The target is a methyltransferase FkbM domain-containing protein from Alphaproteobacteria.

Target sequence: MQGRYEEIIALGGVPVVVDAGANIGAATIWFKQQYPKAAVVAVEPDPGNAEVLRMNVANLADIYVLEAAIGSENGFVSLISEGLGWAVQTERATSGIPIVTIDDAVGKVPNGVPFIAKIDIEGFERDLFSANTDWIDSMAAVIIEPHDWMLQGQYTSVPFQRAMGLRDFEMLHIGENIFYIR

Starting nanobody, numbered sequentially along the chain: QVQLVESGGGSVQAGGSLRLSCAASGTPLRLYPLGWFRQAPGKEREGVAALRVIAPGTYYADSVKGRFTVSLDNAKNTVYLQMNSLKPEDTALYYCAATRSWGSRYLDEDRYQYWGQGTQVTVSA

Predicted starting complex, target first:
Amino acid sequence: MQGRYEEIIALGGVPVVVDAGANIGAATIWFKQQYPKAAVVAVEPDPGNAEVLRMNVANLADIYVLEAAIGSENGFVSLISEGLGWAVQTERATSGIPIVTIDDAVGKVPNGVPFIAKIDIEGFERDLFSANTDWIDSMAAVIIEPHDWMLQGQYTSVPFQRAMGLRDFEMLHIGENIFYIR
Amino acid sequence: QVQLVESGGGSVQAGGSLRLSCAASGTPLRLYPLGWFRQAPGKEREGVAALRVIAPGTYYADSVKGRFTVSLDNAKNTVYLQMNSLKPEDTALYYCAATRSWGSRYLDEDRYQYWGQGTQVTVSA
């Protein structure tokens, strides 16, 4: 990861971290601390979480907050609340919160070059990894928090397991995250 | 706004050579995957060659492998297609293209968002 970060900068690009399901910004802040010259595109569909996210990152440079869901193709989602709000799920709908792709998110950054995708989207990874997965090939790392434990019987991890298995990454399981690195 | 302008097309006899150029404004080409495509009359547009500077790679259609070479001059912000040992079947309108989509399939035209207007190459028998 550090080698790709430095390569992008040396060529005049901006390394882009896509923080999909950014919630209130904890991972966004962590990535900015680890990679100070990177831009972070923090994507969060819940308006309440996005408001807190903006406050938490207000003093950081090169943070892009998108009030949207990340998905396999453009469209819309509606929110499905499960009580406390921080486990907010989404499903495709005909109107509502926009869906943006990984390429859309990276494209928000002038001279942005894909670097890392952090995926924590409460079961919508089934959509994201079901089609149009070529963006995986541009990433130095993909970090995924699976949600099968919370969404039993929905098999939301199966599409990303298939998509990542077609690519040459080393896999590390650390805590609640699966790290695909190369 | 990215703008791409091809040049260097023309007429040549079979076995000859041409070098196509694609000059860009609005962004450094070295940051993006770049491609050359061609469209013969009555045929679908097809990928010919592609180049990536970051995580470097070059890609060629089987029909041109060993004969065509893609390259980038960073100082001139210009991508080139050197075409050697030209055949009549290489006759086509040649396009350069750039994409912000970073994946495999760099010869697939659906990956590309920015296109030039094309330059004509005609190879006579």

All structures and outcomes here were predicted by computation, not measured in an assay.

The first variant combined Y to P at position 32 in CDR1 with G to L at position 103 in CDR3, and was expected to be a weaker binder than the starting design, which remained the reference. Y32 had only grazed the target's N111, and G103 the target's D134 and D137. The variant had no reliable pose. Proline restricts the backbone and leucine adds grease near acidic residues, so either could have been responsible.

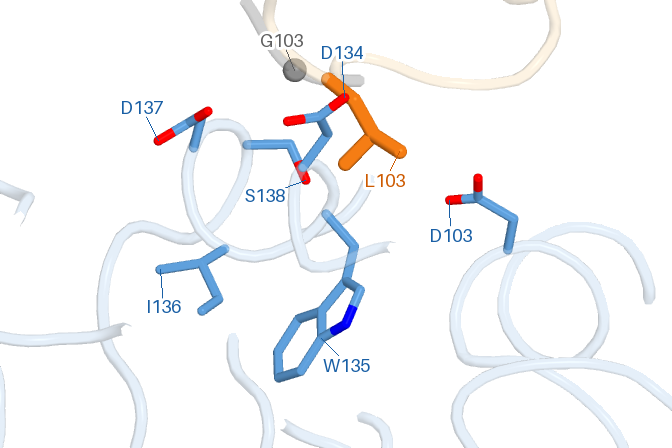
G to L at binder position 103 on the earlier pose, near target D103 and D134 to S138, with old side chains gray, new ones orange and target residues blue. The close-ups each come from a single predicted structure, whose polar contacts are dashed; the text counts only contacts that most of the models share.

S to K at position 101 with R to N at position 105, both in CDR3, was computed to be about neutral, so the reference stayed. K101 lay against the target's D103, where serine had made a hydrogen bond, and N105 lost arginine's salt bridge to the target's D134. Either those bonds mattered little, or a lysine near the aspartate made up for them.

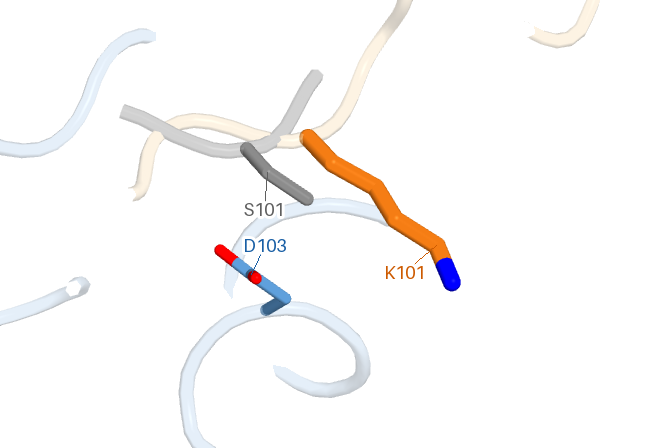
S to K at binder position 101, beside target D103.

Pairing L to D at position 31 with S to A at position 104 was computed to be unfavorable. L31 had rested on the target's G12, G13, N111 and V113, while S104 only brushed the target's D134 and D137. No dependable pose emerged. Putting a charge against that largely nonpolar patch was a plausible cause, though it was not tested alone.

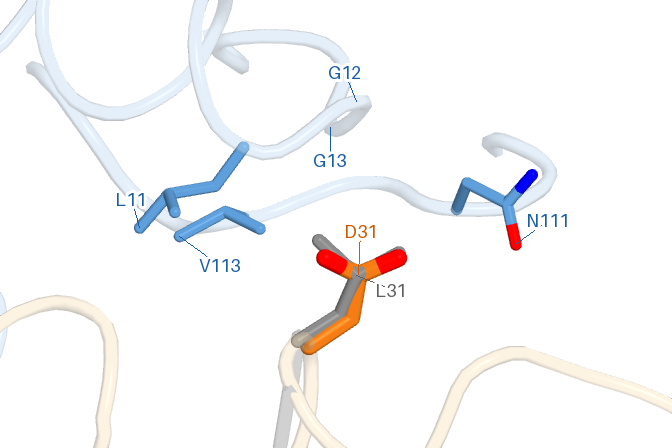
L to D at binder position 31 on the earlier pose, with target L11, G12, G13, N111 and V113.

With R to M at position 30 and W to M at position 102, the nanobody was expected to bind more weakly. R30 had donated a hydrogen bond to the backbone of the target's L11, and W102 had covered the target's V113, P114 and S138. Methionine offers neither that donor nor a broad, flat ring. The pose became uncertain, and the two losses could not be separated.

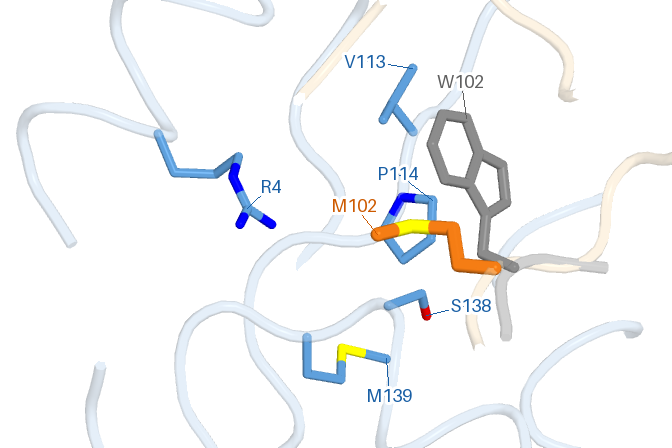
W to M at binder position 102 on the earlier pose, with target R4, V113, P114, S138 and M139.

L to Y at position 31 together with S to T at position 101 was also computed to be unfavorable. Tyrosine may have fitted poorly where leucine met the target's G12 and G13, or threonine's extra methyl may have disturbed the hydrogen bond to the target's D103. Without a trustworthy pose, both remained guesses.

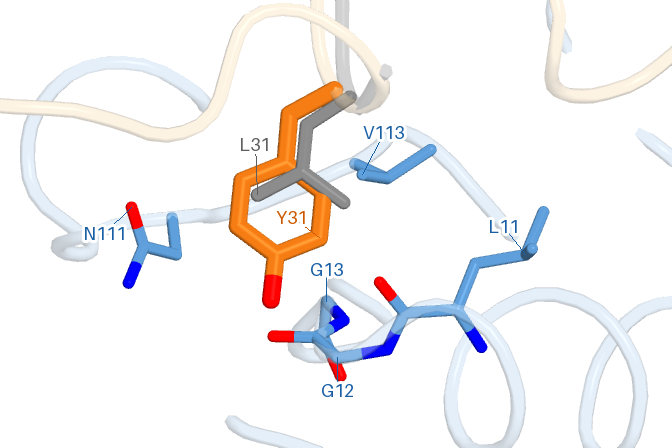
L to Y at binder position 31 on the earlier pose, with target L11, G12, G13, N111 and V113.

The next variant carried L to N at position 31 and Y to H at position 32. It was expected to be a weaker binder and could not be placed with confidence. Asparagine is close to leucine in size but polar, so it probably suited the target's V113 less well. Every replacement of L31 had now lost ground, though always alongside another edit.

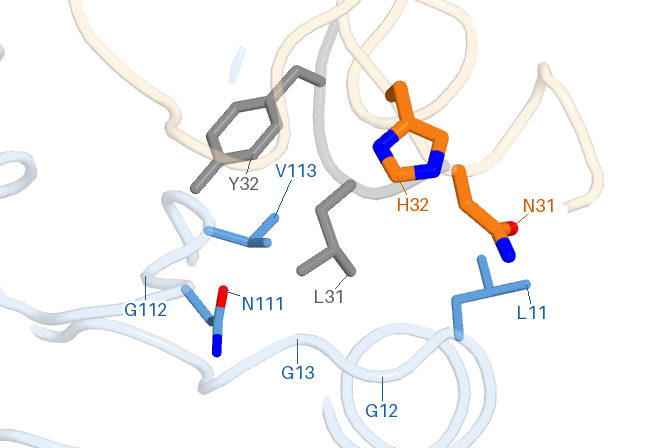
L to N at binder position 31 and Y to H at 32, with target L11 to G13 and N111 to V113.

P to D at position 28 plus G to P at position 103 was computed to be favorable, and this variant became the reference. The new residues made only glancing contact, D28 with the target's L11 and P103 with the target's D103, but the whole pose shifted. Y32 gained a hydrogen bond to the target's N111, and R52 in CDR2 settled against the target's D137, bonding to its backbone. Lost were the hydrogen bonds from the binder's T27 and R30, and L31's contact with the target's G12. Moving a proline from one loop to another probably reshaped them, though neither edit could be credited alone.

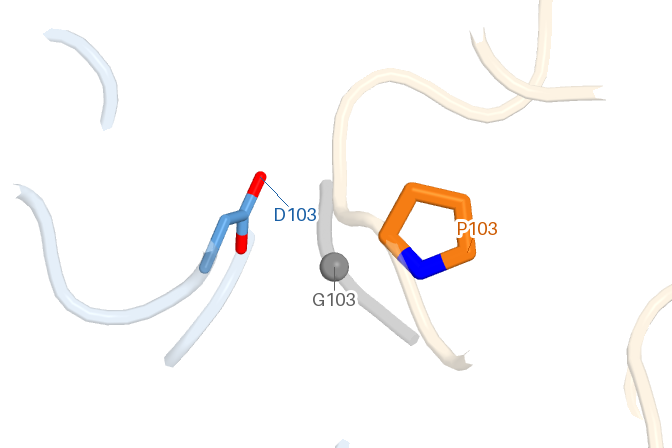
G to P at binder position 103 near target D103, with the old binder laid onto the new pose.

A variant with I to T at position 54 and P to N at position 103 was expected to be a much weaker binder. In the shifted pose, I54 of CDR2 lay along a target helix at R4, E7 and I8, while P103 hardly reached the target. No reliable pose remained. The smaller, more polar threonine may have given up useful packing, and asparagine may also have loosened CDR3.

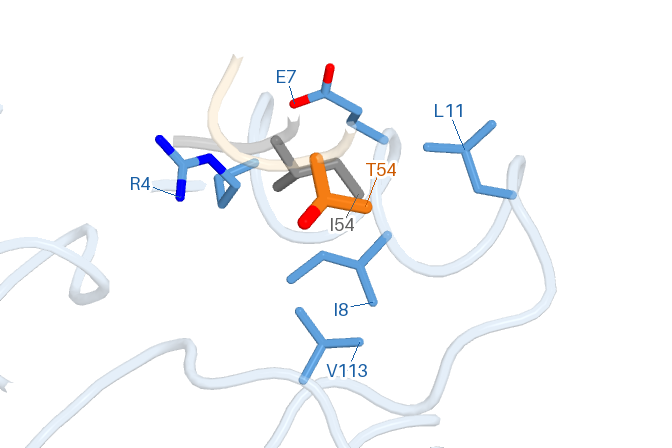
I to T at binder position 54, with target R4, E7, I8, L11 and V113.

W to Y at position 102, made alone, was computed to be unfavorable. Tryptophan had kept its place on the target's V113, P114 and S138 through the shift, but with tyrosine the pose was uncertain. An aromatic ring alone did not seem enough, perhaps because the larger indole covered the valine and proline better.

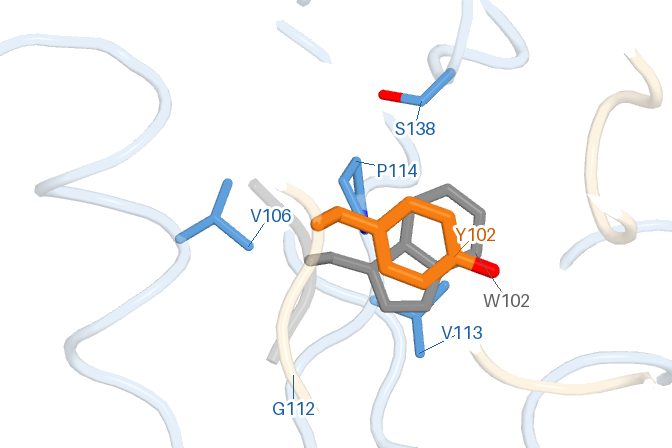
W to Y at binder position 102, with target V106, G112, V113, P114 and S138.

The single edit Y to R at position 32 gave what was expected to be a stronger binder, and it was carried forward in the reference. Arginine hydrogen-bonded to the target's N111 just as tyrosine had, while L31 lost contact with the target's L11 and I54 with the target's E7. These contacts did not explain the gain, although a flexible donor may have reached the asparagine more comfortably.

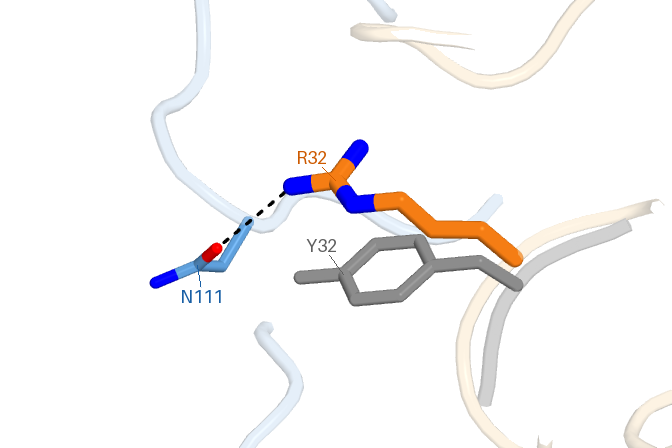
Y to R at binder position 32, beside target N111.

D to L at position 28 was computed to be unfavorable. Neither residue held a steady contact with the target, and the variant even gained packing of L31 on the target's L11 and I54 on the target's V113. The cause was therefore unclear; aspartate may simply have suited an exposed loop position better.

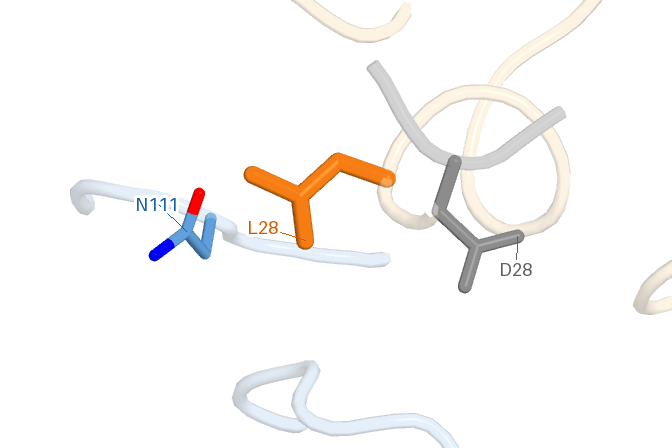
D to L at binder position 28, with target N111.

Combining S to Y at position 101 with W to Y at position 102 was computed to be strongly unfavorable, and left no credible pose. S101 had no stable target contact in the reference, whereas W102 still covered the target's V113, P114 and S138. Losing tryptophan had already hurt by itself, and a bulky neighbor may have added to the cost.

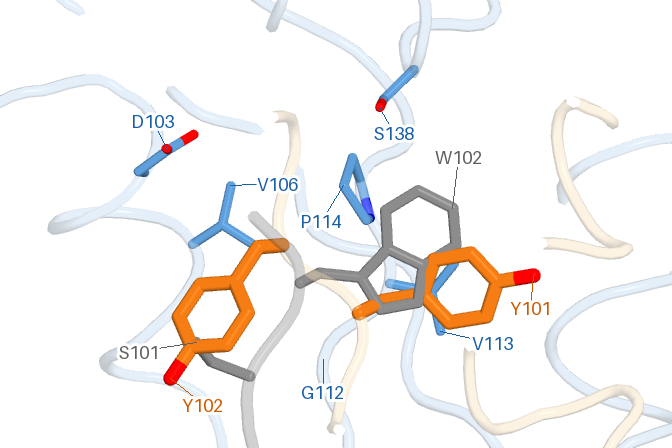
W to Y at binder position 102 and S to Y at 101, with target D103, V106, G112 to P114 and S138.

When S to Y at position 101 came with P to G at position 103, the result was expected to be a weaker binder. Y101 packed against the target's D103 and G107, while G103 only skimmed the target's D103 and W135. W102 gained a backbone hydrogen bond to the target's D103, and L31 and I54 regained the target's L11 and V113, respectively. However, S104 lost its hydrogen bonds to that aspartate and its packing on the target's W135, so CDR3 seemed to have rearranged to a poorer fit.

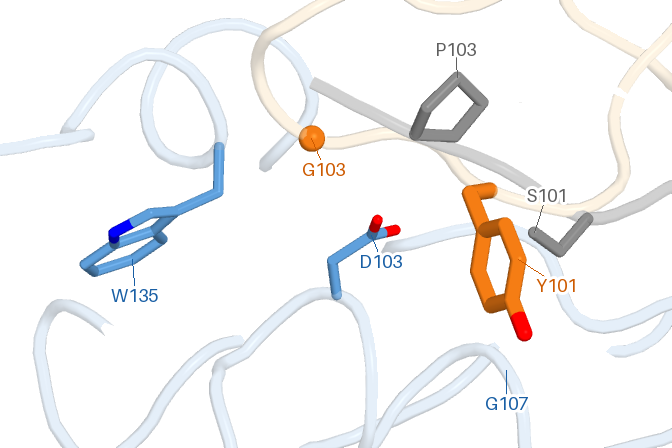
P to G at binder position 103 and S to Y at 101, with target D103, G107 and W135.

D to L at position 28 with P to G at position 103 was likewise computed to be unfavorable. L28 now leaned on the target's N111, and R32 lost its hydrogen bond there. The G103 backbone and S101 bonded to the target's D103 in place of S104, and the same L31 and I54 packing returned. Since L28 had been unfavorable alone, the glycine was not necessarily at fault.

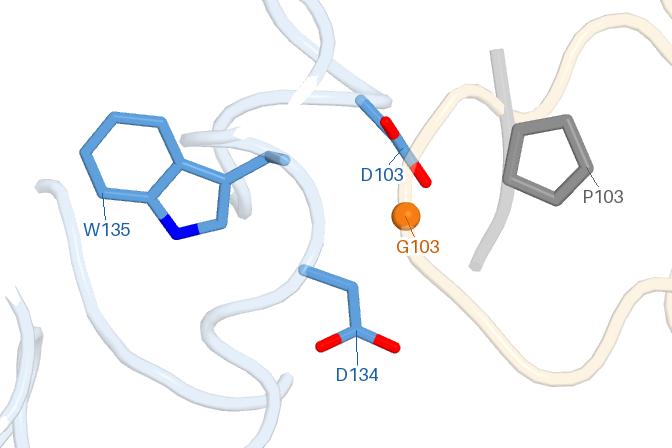
P to G at binder position 103 near target D103, D134 and W135, with the old binder laid onto the new pose.

P to G at position 103 together with S to G at position 104 was expected to yield a much stronger binder, which became the reference. S104 had hydrogen-bonded to the target's D103 and packed on the target's D134 and W135; the glycines touched this area only lightly. S101 recovered its hydrogen bond to the target's D103, and L31 and I54 again reached the target's L11 and V113. Those gains had also appeared in a losing variant, so they could not be the whole explanation. Adjacent glycines may have let CDR3 turn with less strain, but neither edit was tested alone.

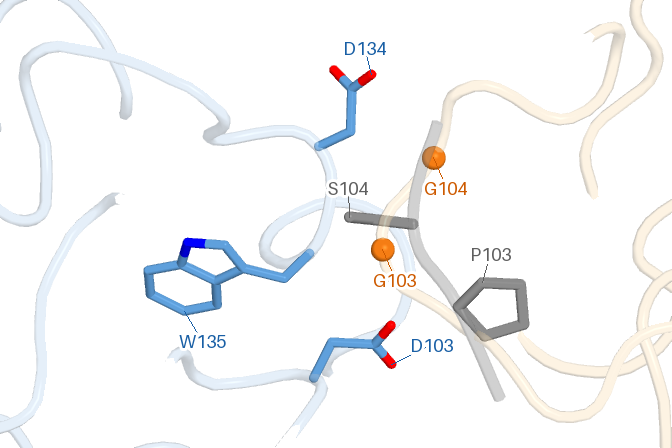
S to G at binder position 104 and P to G at 103, with target D103, D134 and W135.

On this reference, W to Y at position 102 was again computed to be unfavorable. Tyrosine kept the packing on the target's V113, P114 and S138 and the backbone hydrogen bond to the target's D103, and added one to S138. The same partners were reached, so the cost probably lay in the smaller ring's poorer coverage.

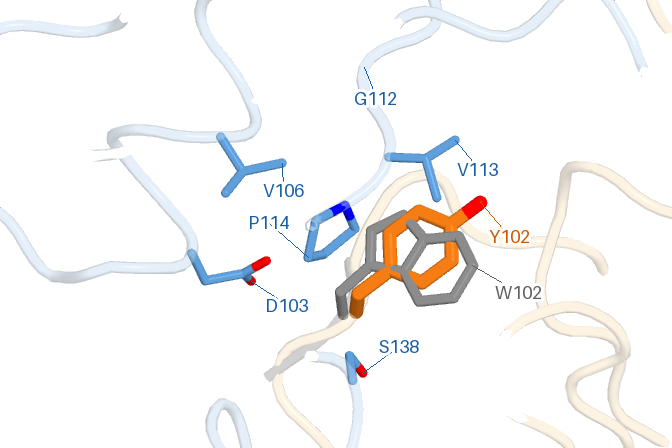
W to Y at binder position 102, with target D103, V106, G112, V113, P114 and S138.

The best design overall thus differed from the start by P to D at position 28, Y to R at position 32 and S to G at position 104, with position 103 back at its original glycine. It had a confidently predicted interface and was expected to be a much stronger binder than the start.

Final sequence: QVQLVESGGGSVQAGGSLRLSCAASGTDLRLRPLGWFRQAPGKEREGVAALRVIAPGTYYADSVKGRFTVSLDNAKNTVYLQMNSLKPEDTALYYCAATRSWGGRYLDEDRYQYWGQGTQVTVSA

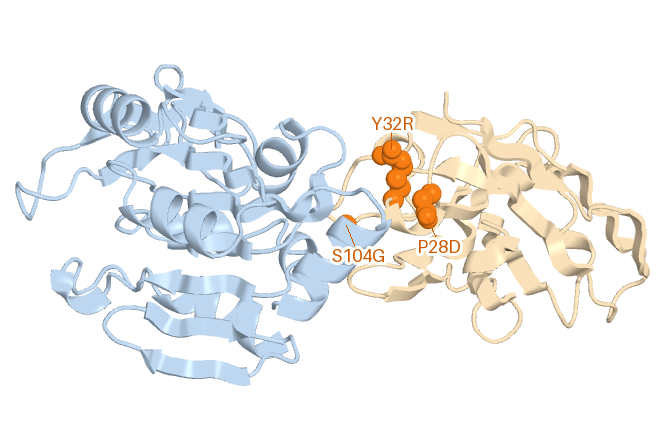
The whole final complex, with the target pale blue, the binder pale orange and side chains that differ from the start as orange spheres.

For this target, the predictions favored tryptophan at binder position 102, spread over the target's V113, P114 and S138. They also favored keeping aliphatic residues at 31 and 54, though that evidence came from paired edits: L31 sat on the target's L11 and G13, and I54 on the target's R4, I8, L11 and V113. The binder's R30 and A55 added packing on the target's L11 and S138, respectively.

Around that core, the favored design met the target's aspartates with donors and positive charge. The target's D103 took hydrogen bonds from S101 and the W102 backbone and a salt bridge from R111, while R52 held the target's D137. Glycines at binder positions 103 and 104, aspartate at 28 and arginine at 32 were preferred, although none was a main contact in the final model.

The predictions argued most clearly against tyrosine at 102 and leucine at 28, and more tentatively against replacing L31, a polar residue at 54 or tyrosine at 101. Added contacts alone were a poor guide to predicted binding strength.